# Tuning an antibody against a thermonuclease family protein

The target is a thermonuclease family protein from Roseobacteraceae, possibly a single domain of it. The antibody's site combined a loop, the helix following it, and a stretch near the C-terminus.

Target sequence: MVDGDTLWLGRIKVRLNGIDAPERGQPRFAAATRALRDVTRGQVVTRRLNGEKSYDRYIGSCFVGSVDVAAFVIASGNALDCARYSGGRYRSLETQEARRYITQAPYC

Starting antibody Fv: VH: QVQLQQSDAELVKPGASVKISCKASGYTFTNYYMHWAKQKPEQGLEWIGYINPGNGKTKYNEKFKGKATLTADKSSSTAYMQLNSLTSEDSAVYFCKRSGSDHWGQGTTLTVSS VL: DIQMTQSPASLSVSVGETVTITCRASENIGYDLAWYQQKQGKSPQLLVYAADSLLDGVPSRFSGSGSGTQYSLKINSLQSEDFGSYYCQHEYSYPLTFGGGTRLEIK

Folding the sequences together gives this model.
């Protein structure tokens, strides 16, 4: 695991598109990181990469079965929608707790 | 190779002001918050606040409101912290730290002496 | 504000010994706790984040544990480079606060 919106799949890092999890050093980083770890731990994770790469990461979506992992993390109160990249796709899943404690990244 | 280079040590008199700089390189300056912390000799660390360098918005630890003012200059990729109305209690090492990773400035020692 | 109570304040131990440092939070902070090492005259360096996750490059003799309000940093088989100061910090909400620190000295 890397953090609440980035994970290792084999030898590649995948950044989940359109989700904004707290960065290290900011409130709720640990909770977000654990939420992503818990939903993927011991599970088969399928990926749908969009062809973009950011530095050392591929950009895309990940699924456990039919569950969009990004949607799960947001709905559990551990990340926010990053509307610049999602077009608002996850906004309705945001919780009040997440909005209270999570400081959205400057690029969102 | 992210680097945060802070300004040199300062020796100042009580009542003065000082402005400590933190010059960033190796990343996109406006994509990450810049945090500041205070460490007194033989004491713990205190979080001062952060700045969003892209829009200038700040958040302060209540203990430092009125004492510290955080600013950023996008064109030089430099964050600043101004400390006002200095007293001996402000003598400390001050660090900048980028969000998202474990990158700290080297620290700036401030000595306030009568 | 959430207060972090760290103990012990100092510890004198020999190379090869095992050390445990603890932090208690005044409120439930879940897993939102980090451990830092600081050598004299240097900036802090992250060892453990998210209570129990080791930063890449940190020796496996370091481990973090705990949740809720009680946390520990354990150093197995101390090496000479492990002496210095250690701090916990919560990352649950603003303001971020640090424990008072533990000075680890060679006996």
């Amino acid at each position: 695991m890397v953090d609440g919106d980035t994970l290792w799949l084999g030898r590649i890092k995948v950044r989940l598109n359109g989700i904004d999890a707290p960065e290290r050093g900011q409130p709720r980083f640990a909770a977000a990181t654990r939420a992503l770890r818990d939903v993927t731990r011991g599970q088969v994770v399928t990926r749908r990469l969009n062809g973009e790469k950011s530095y050392d990461r591929y950009i895309g979506s990940c699924f456990v079965g039919s569950v969009d992992v990004a949607a799960f993390v947001i709905a559990s109160g551990n990340a926010l929608d990053c509307a610049r990249y999602s077009g608002g796709r996850y906004r309705s899943l945001e919780t009040q707790e997440a909005r209270r404690y999570i400081t959205q990244a400057p690029y969102c | 190779q992210v680097q945060l280079q802070q300004s040199d040590a300062e020796l100042v008199k009580p009542g003065a002001s000082v402005k400590i700089s933190c010059k960033a390189s190796g990343y996109t300056f406006t994509n990450y918050y810049m945090h500041w912390a205070k460490q007194k000799p033989e004491q713990g660390l205190e979080w001062i606040g952060y700045i969003n360098p892209g829009n200038g918005k700040t958040k302060y630890n209540e203990k430092f409101k009125g004492k510290a003012t955080l600013t950023a200059d996008k064109s030089s990729s430099t964050a600043y912290m101004q400390l006002n109305s200095l007293t001996s209690e402000d003598s400390a090492v001050y660090f900048c730290k980028r969000s998202g990773s474990d990158h700290w400035g080297q620290g700036t020692t401030l000595t306030v002496s009568s | 504000d959430i207060q972090m109570t760290q103990s012990p304040a100092s510890l004198s131990v020999s190379v090869g010994e095992t050390v445990t440092i603890t932090c208690r939070a005044s409120e439930n902070i879940g897993y939102d706790l980090a451990w830092y090492q600081q050598k004299q005259g240097k900036s802090p360096q992250l060892l453990v984040y998210a209570a129990d996750s080791l930063l890449d490059g940190v020796p496996s003799r370091f481990s973090g544990s705990g949740s809720g309000t009680q946390y520990s940093l354990k150093i197995n088989s101390l090496q000479s480079e492990d002496f210095g100061s250690y701090y916990c910090q919560h990352e649950y909400s603003y303001p971020l606060t640090f424990g008072g620190g533990t000075r680890l000295e060679i006996k």

All structures were generated by a model, and all effects on binding were predicted from them, not measured. Numbering runs sequentially along each chain, not by an antibody scheme. Antibody residues are marked heavy or light, and unmarked residues belong to the target. Each variant was built on and compared with the incumbent, the best design up to that point.

## 1. Heavy S99Y

Heavy S99Y, in CDR-H3, was predicted to diminish binding. The serine had hydrogen-bonded to E23, whereas the tyrosine variant could not be placed reliably on the target. Both side chains carry a hydroxyl, but the ring may have been too bulky to present it in the same spot. The starting design remained the incumbent.

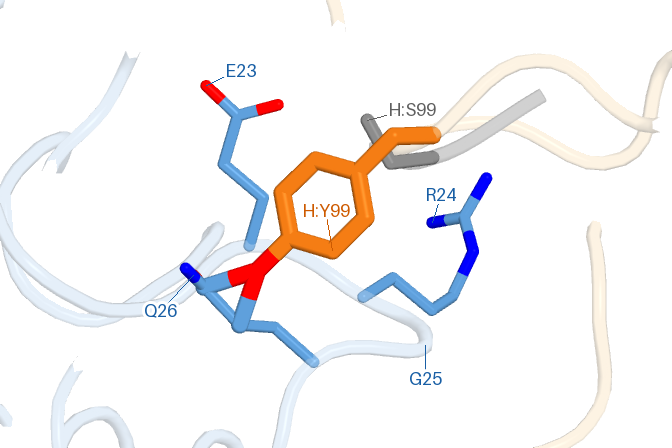
Heavy S99Y is shown by target E23, R24, G25 and Q26, with the old side chain gray, the new one orange and the target's residues blue. Dashes in these pictures mark polar contacts in a single prediction; some don't hold up in repeat predictions, and the text doesn't count them.

## 2. Light D32E

With light D32E, in CDR-L1, the modelled interaction got much stronger. Aspartate had hydrogen-bonded to the backbone of A30. Glutamate, one methylene longer, bonded to the backbone of F29, A30 and A31 and packed against R28 and A30.

These backbone groups lie at the start of a helix, where exposed amide NH groups welcome a negative charge. The extra length probably let the carboxylate cap that helix. This variant became the incumbent.

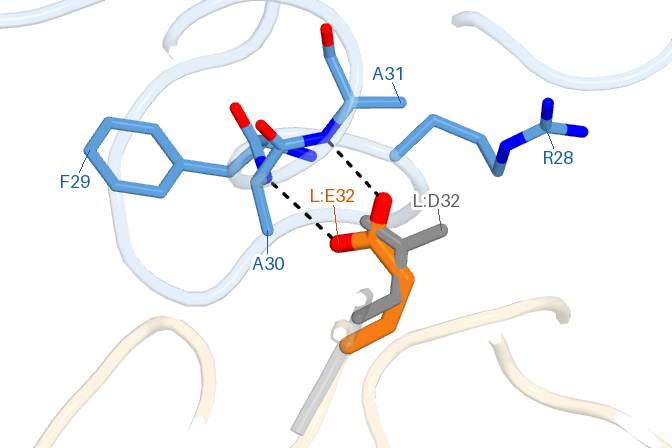
Light D32E is shown beside target R28, F29, A30 and A31.

## 3. Heavy Y32L and light Y92S

Combining heavy Y32L in CDR-H1 with light Y92S in CDR-L3 brought a large predicted loss. Heavy Y32 had rested against E23, and light Y92 against R28 and Y101. Their replacements only grazed the target, and light S93 lost contact with Y101. Removing the rings probably cost useful packing, though the blame could not be divided. Neither change was kept.

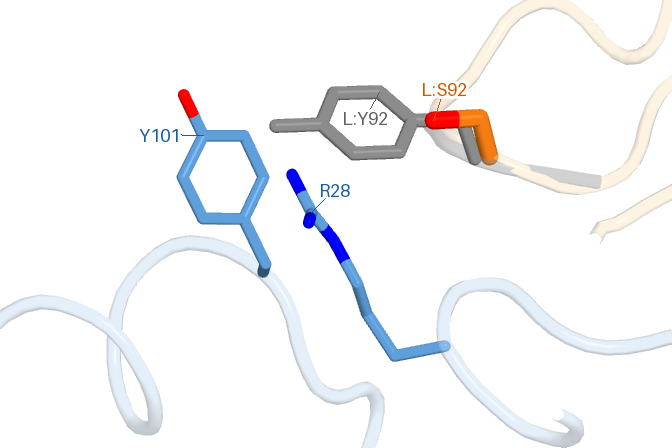
Light Y92S is shown with target R28 and Y101.

## 4. Light E32Q

Light E32Q was expected to be a much weaker binder and was discarded. The glutamate's bonds to the F29–A31 backbone gave way to a complex with no dependable arrangement. Glutamine has nearly the same reach but is neutral, suggesting that the helix start needed charge as well as length.

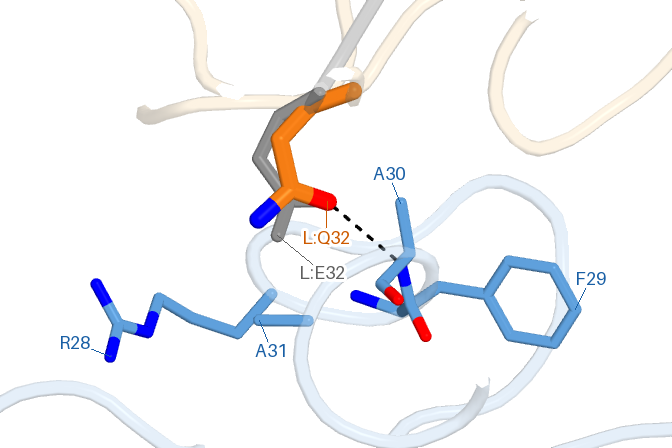
Light E32Q is shown next to target R28, F29, A30 and A31.

## 5. Heavy T30A

Heavy T30A, in CDR-H1, left predicted binding about the same. Threonine and alanine both merely brushed P106, so there was apparently little to lose at this edge. The incumbent kept threonine.

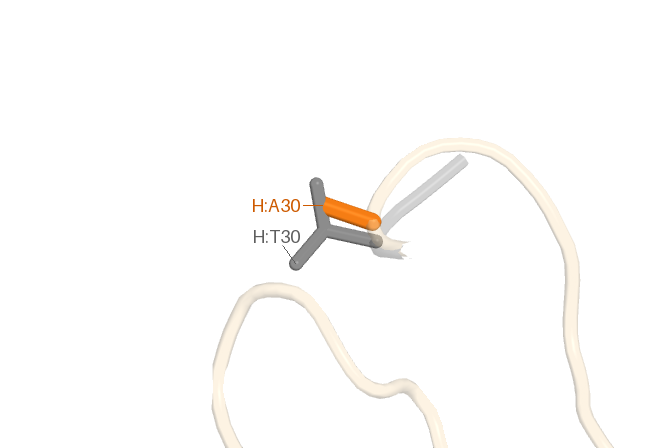
Heavy T30A is shown with no target residue close enough to draw.

## 6. Heavy N52R

The modelled interface deteriorated with heavy N52R, in CDR-H2. Like asparagine, arginine packed against P106. It also hydrogen-bonded to that residue's backbone, and light Y94 gained a bond to T103. These contacts did not explain the loss, a reminder that added hydrogen bonds need not mean a better design. The change was dropped.

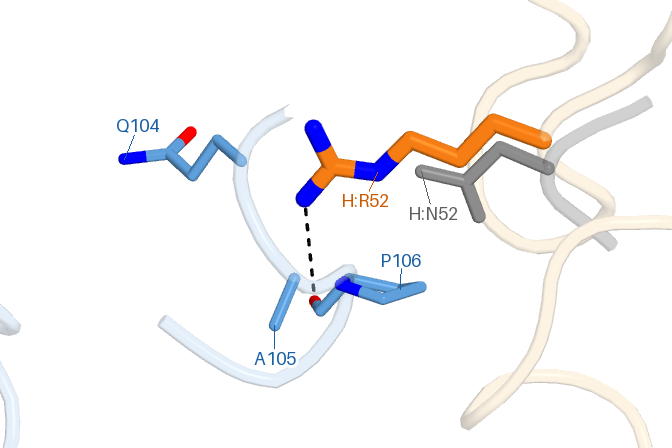
Heavy N52R is shown near target Q104, A105 and P106.

## 7. Light E91F

Light E91F, in CDR-L3, was predicted to boost binding. Phenylalanine preserved the glutamate's packing on G25 and its main-chain hydrogen bond with R28, while adding contact with Q26. Elsewhere, heavy H35 gained a hydrogen bond to Q26, and light Y94 to T103.

Glycine leaves the loop's backbone exposed, and a flat, nonpolar ring plausibly covered it better than a charged group that is costly to bury. The new incumbent carried light E32 and light F91.

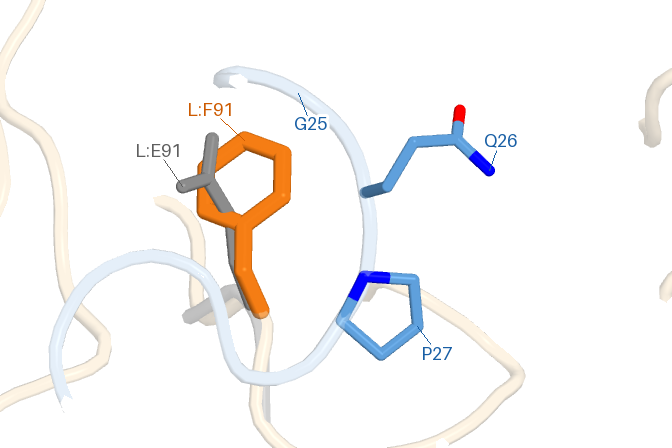
Light E91F is shown against target G25, Q26 and P27.

## 8. Heavy S99D and light E32N

Heavy S99D together with light E32N was predicted to diminish binding sharply. Heavy S99 had engaged E23 and Q26, and light E32 the helix start, but the variant had no convincing docked structure. Aspartate may have repelled E23, while asparagine lacked both the reach and the charge of glutamate. Either could have been responsible, and both were discarded.

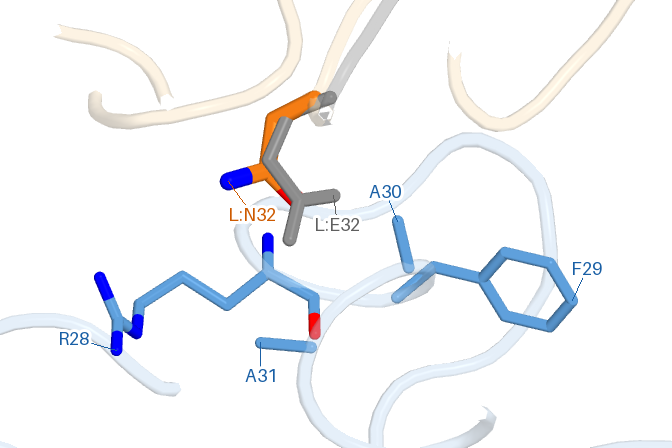
Light E32N is shown with target R28, F29, A30 and A31.

## 9. Heavy Y33V and heavy Y50M

Pairing heavy Y33V in CDR-H1 with heavy Y50M in CDR-H2 gave a predicted loss. Heavy Y33 had packed against Q26, T103, Q104 and P106 and hydrogen-bonded to the Q104 backbone, but valine retained only P106. Methionine scarcely reached T103, where heavy Y50 had packed. The broad rings seemed better suited to this surface, although neither was tested alone. Both tyrosines stayed.

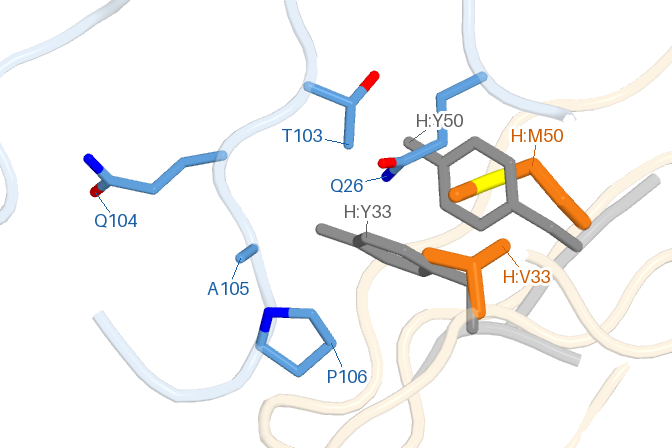
Heavy Y33V and heavy Y50M are shown with target Q26, T103, Q104, A105 and P106.

## 10. Heavy H35Q

Heavy H35Q, in CDR-H1, made little difference to the modelled interaction. Glutamine traded the histidine's hydrogen bond to Q26 for one to the G25 backbone. Heavy Y50 lost contact with T103, heavy S99 its packing on Q26, and light Y94 its bond to Q26. The new bond may have offset these losses, but the incumbent kept histidine.

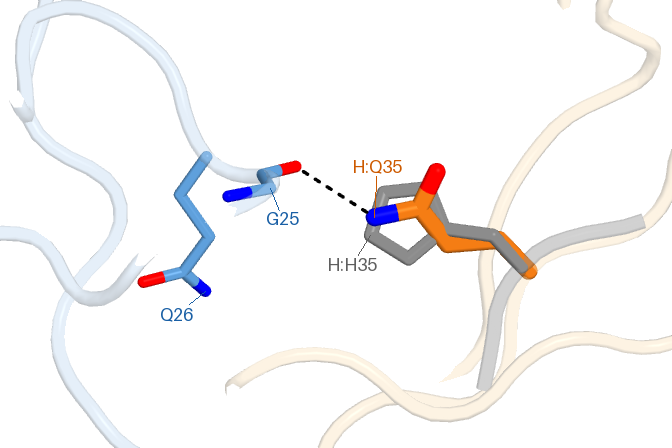
Heavy H35Q is shown beside target G25 and Q26.

## 11. Light F91Y

With light F91Y, the modelled interaction got much weaker. The ring still lay on G25 and Q26, but the main-chain bond with R28 disappeared. Heavy H35 lost its bond to Q26, and heavy S99 and light Y92 lost packing on Q26 and R28, respectively, although light E32 gained packing on F29.

The added hydroxyl probably found no room in a snug site and disturbed its neighbours. Phenylalanine was retained.

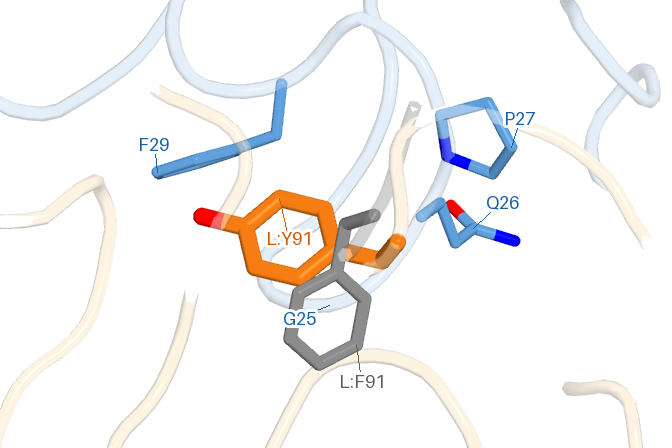
Light F91Y is shown with target G25, Q26, P27 and F29.

## 12. Light S93V

Predicted binding held roughly steady with light S93V, in CDR-L3. Valine packed against Y101 as serine had, and light Y92 gained a hydrogen bond to R28 through its own backbone. The serine hydroxyl therefore seemed dispensable, but valine offered no clear advantage and was not adopted.

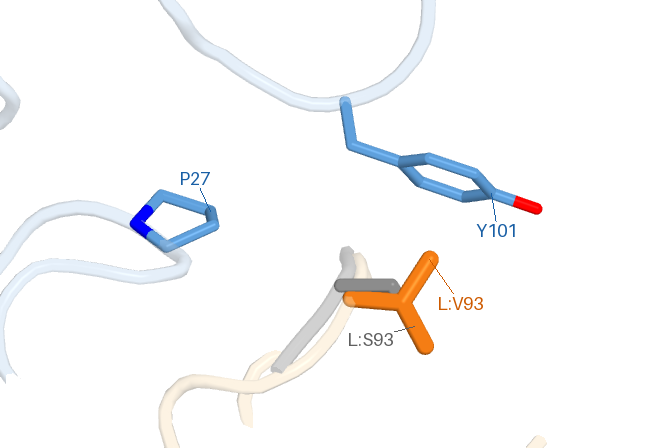
Light S93V is shown near target P27 and Y101.

## 13. Light Y92T

Light Y92T was expected to be a weaker binder. Threonine bonded to R28 through its own backbone but gave up the tyrosine's packing on R28 and Y101. New contact between light A50 and F29 evidently did not compensate. As with serine in variant 3, a small side chain seemed unable to replace the ring, so tyrosine stayed.

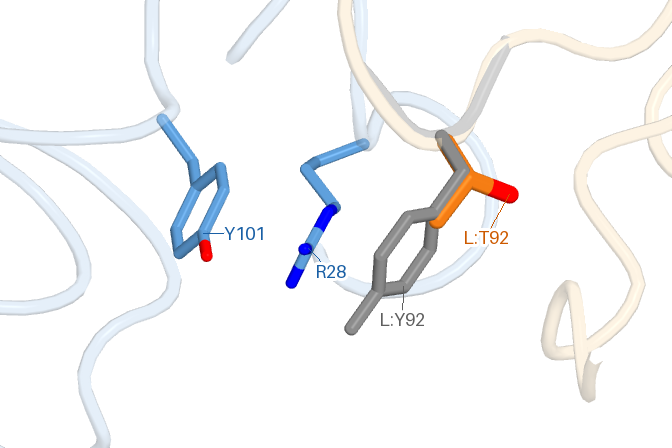
Light Y92T is shown with target R28 and Y101.

## 14. Heavy Y32H and heavy N52G

The modelled interface improved with heavy Y32H and heavy N52G together. Histidine hydrogen-bonded to E23, against which tyrosine had only packed. Glycine gave up the asparagine's contact with P106, and heavy N55 packed there instead.

A ring that donates a hydrogen bond suits a carboxylate, and glycine may have let CDR-H2 settle differently. Neither change was isolated, so the credit belonged to the pair, which joined the incumbent.

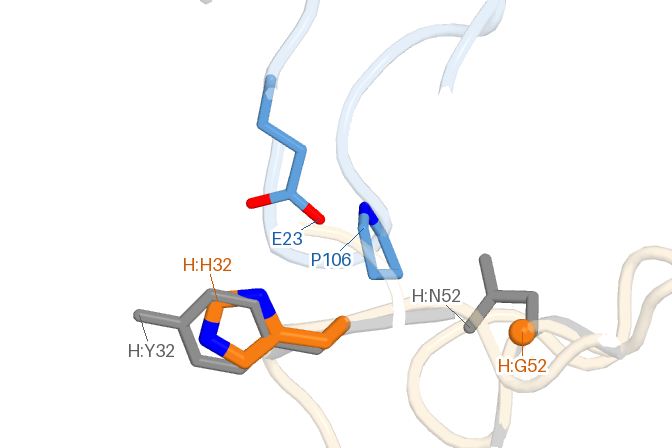
Heavy Y32H and heavy N52G are shown with target E23 and P106.

## 15. Heavy N31L

Heavy N31L, in CDR-H1, produced no clear predicted gain or loss. Leucine lay against Y107 just as asparagine had, suggesting that this contact did not depend on polarity. The incumbent was unchanged.

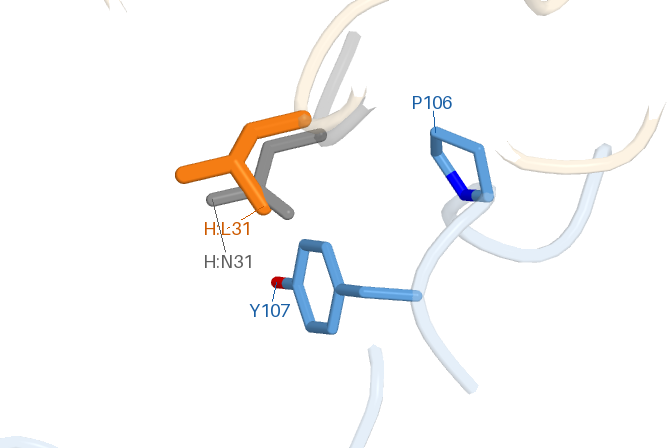
Heavy N31L is shown beside target P106 and Y107.

## 16. Heavy T30M

With heavy T30M, the modelled interaction stayed much as it was. Threonine had skimmed P106 and Y107, and methionine skimmed only P106. Lengthening this side chain apparently mattered as little as shortening it had, and the change was not kept.

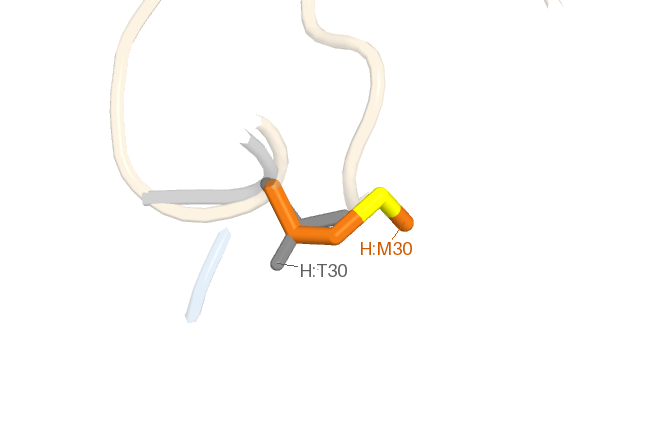
Heavy T30M is shown with no target residue within drawing range.

## 17. Heavy G54K and light Y49L

Heavy G54K in CDR-H2, combined with light Y49L in the framework, brought a large predicted loss. Lysine packed against P106, which glycine had hardly reached, but put its positive charge near R84. Leucine kept the tyrosine's contacts with R24 and F29. Light Y92 gained hydrogen bonds to R28, while packing was lost between heavy Y33 and A105, heavy N55 and P106, and light L46 and R24.

Charge repulsion was a plausible cause, but the smaller framework side chain could also have contributed. Both changes were dropped.

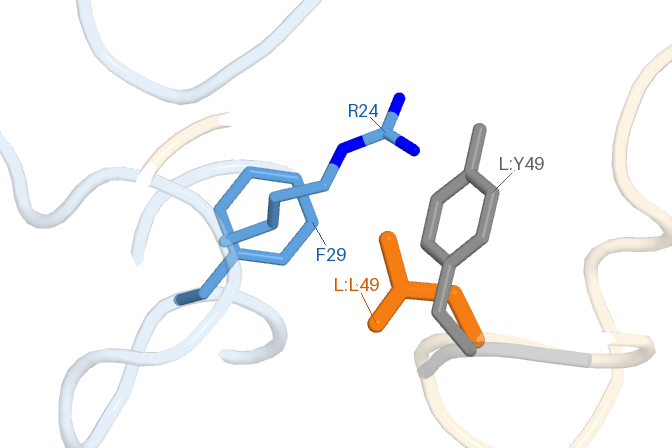
Light Y49L is shown with target R24 and F29.

## 18. Heavy N31V

Heavy N31V was expected to bind about as well as the incumbent. Valine preserved the asparagine's packing on Y107, and heavy H32 added packing on E23. The position again appeared tolerant, and asparagine stayed.

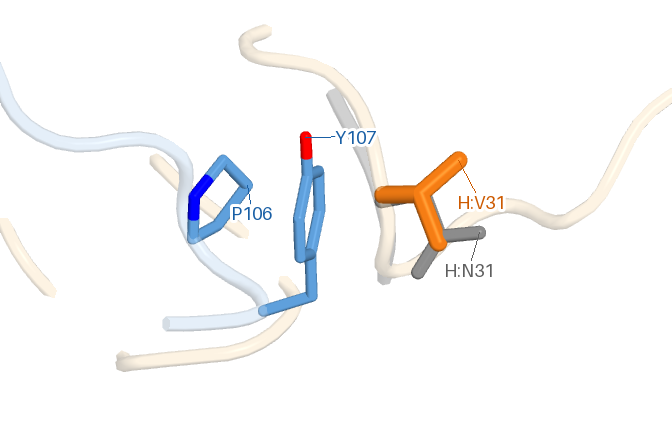
Heavy N31V is shown near target P106 and Y107.

## The resulting design

Variant 14 was the best overall, carrying light D32E, light E91F, heavy Y32H and heavy N52G. It was predicted to bind much more strongly than the starting antibody, with a confidently modelled interface.

Final antibody Fv: VH: QVQLQQSDAELVKPGASVKISCKASGYTFTNHYMHWAKQKPEQGLEWIGYIGPGNGKTKYNEKFKGKATLTADKSSSTAYMQLNSLTSEDSAVYFCKRSGSDHWGQGTTLTVSS VL: DIQMTQSPASLSVSVGETVTITCRASENIGYELAWYQQKQGKSPQLLVYAADSLLDGVPSRFSGSGSGTQYSLKINSLQSEDFGSYYCQHFYSYPLTFGGGTRLEIK

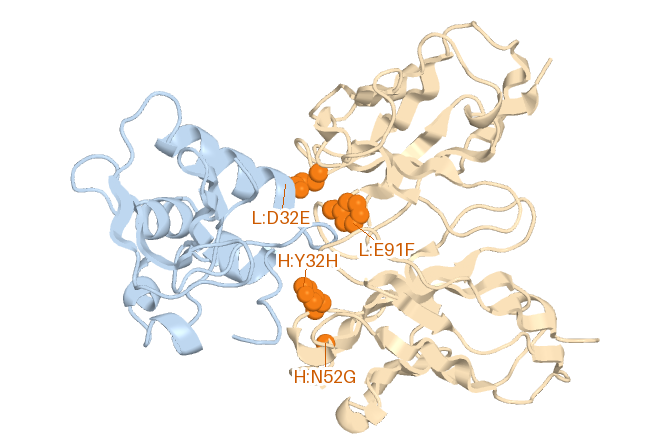
The whole final complex is shown with the target pale blue, the antibody pale orange and the side chains that differ from the start as orange spheres.

## What this target wants from a binder

The predictions favored a long acidic side chain, light E32, at the F29–A31 helix start, and a nonpolar ring, light F91, over G25 and Q26. At E23 they favored compact hydrogen-bond donors: heavy S99, and heavy H32 as tested alongside heavy G52. They also favored keeping light Y92 against R28 and Y101, and the heavy Y33 and heavy Y50 pair along T103–P106. A main-chain bond from heavy G100 to R24 and a salt bridge from light D52 to R34 supported the final model but were not probed.

The predictions argued against neutralizing light E32, adding a hydroxyl to light F91, shrinking light Y92, or placing tyrosine at heavy 99 or arginine at heavy 52. An acid near E23 and a base near R84 were also suspect, though each was tried only with another change. Heavy positions 30, 31 and 35 and light position 93 tolerated the substitutions tried, without a clear predicted gain.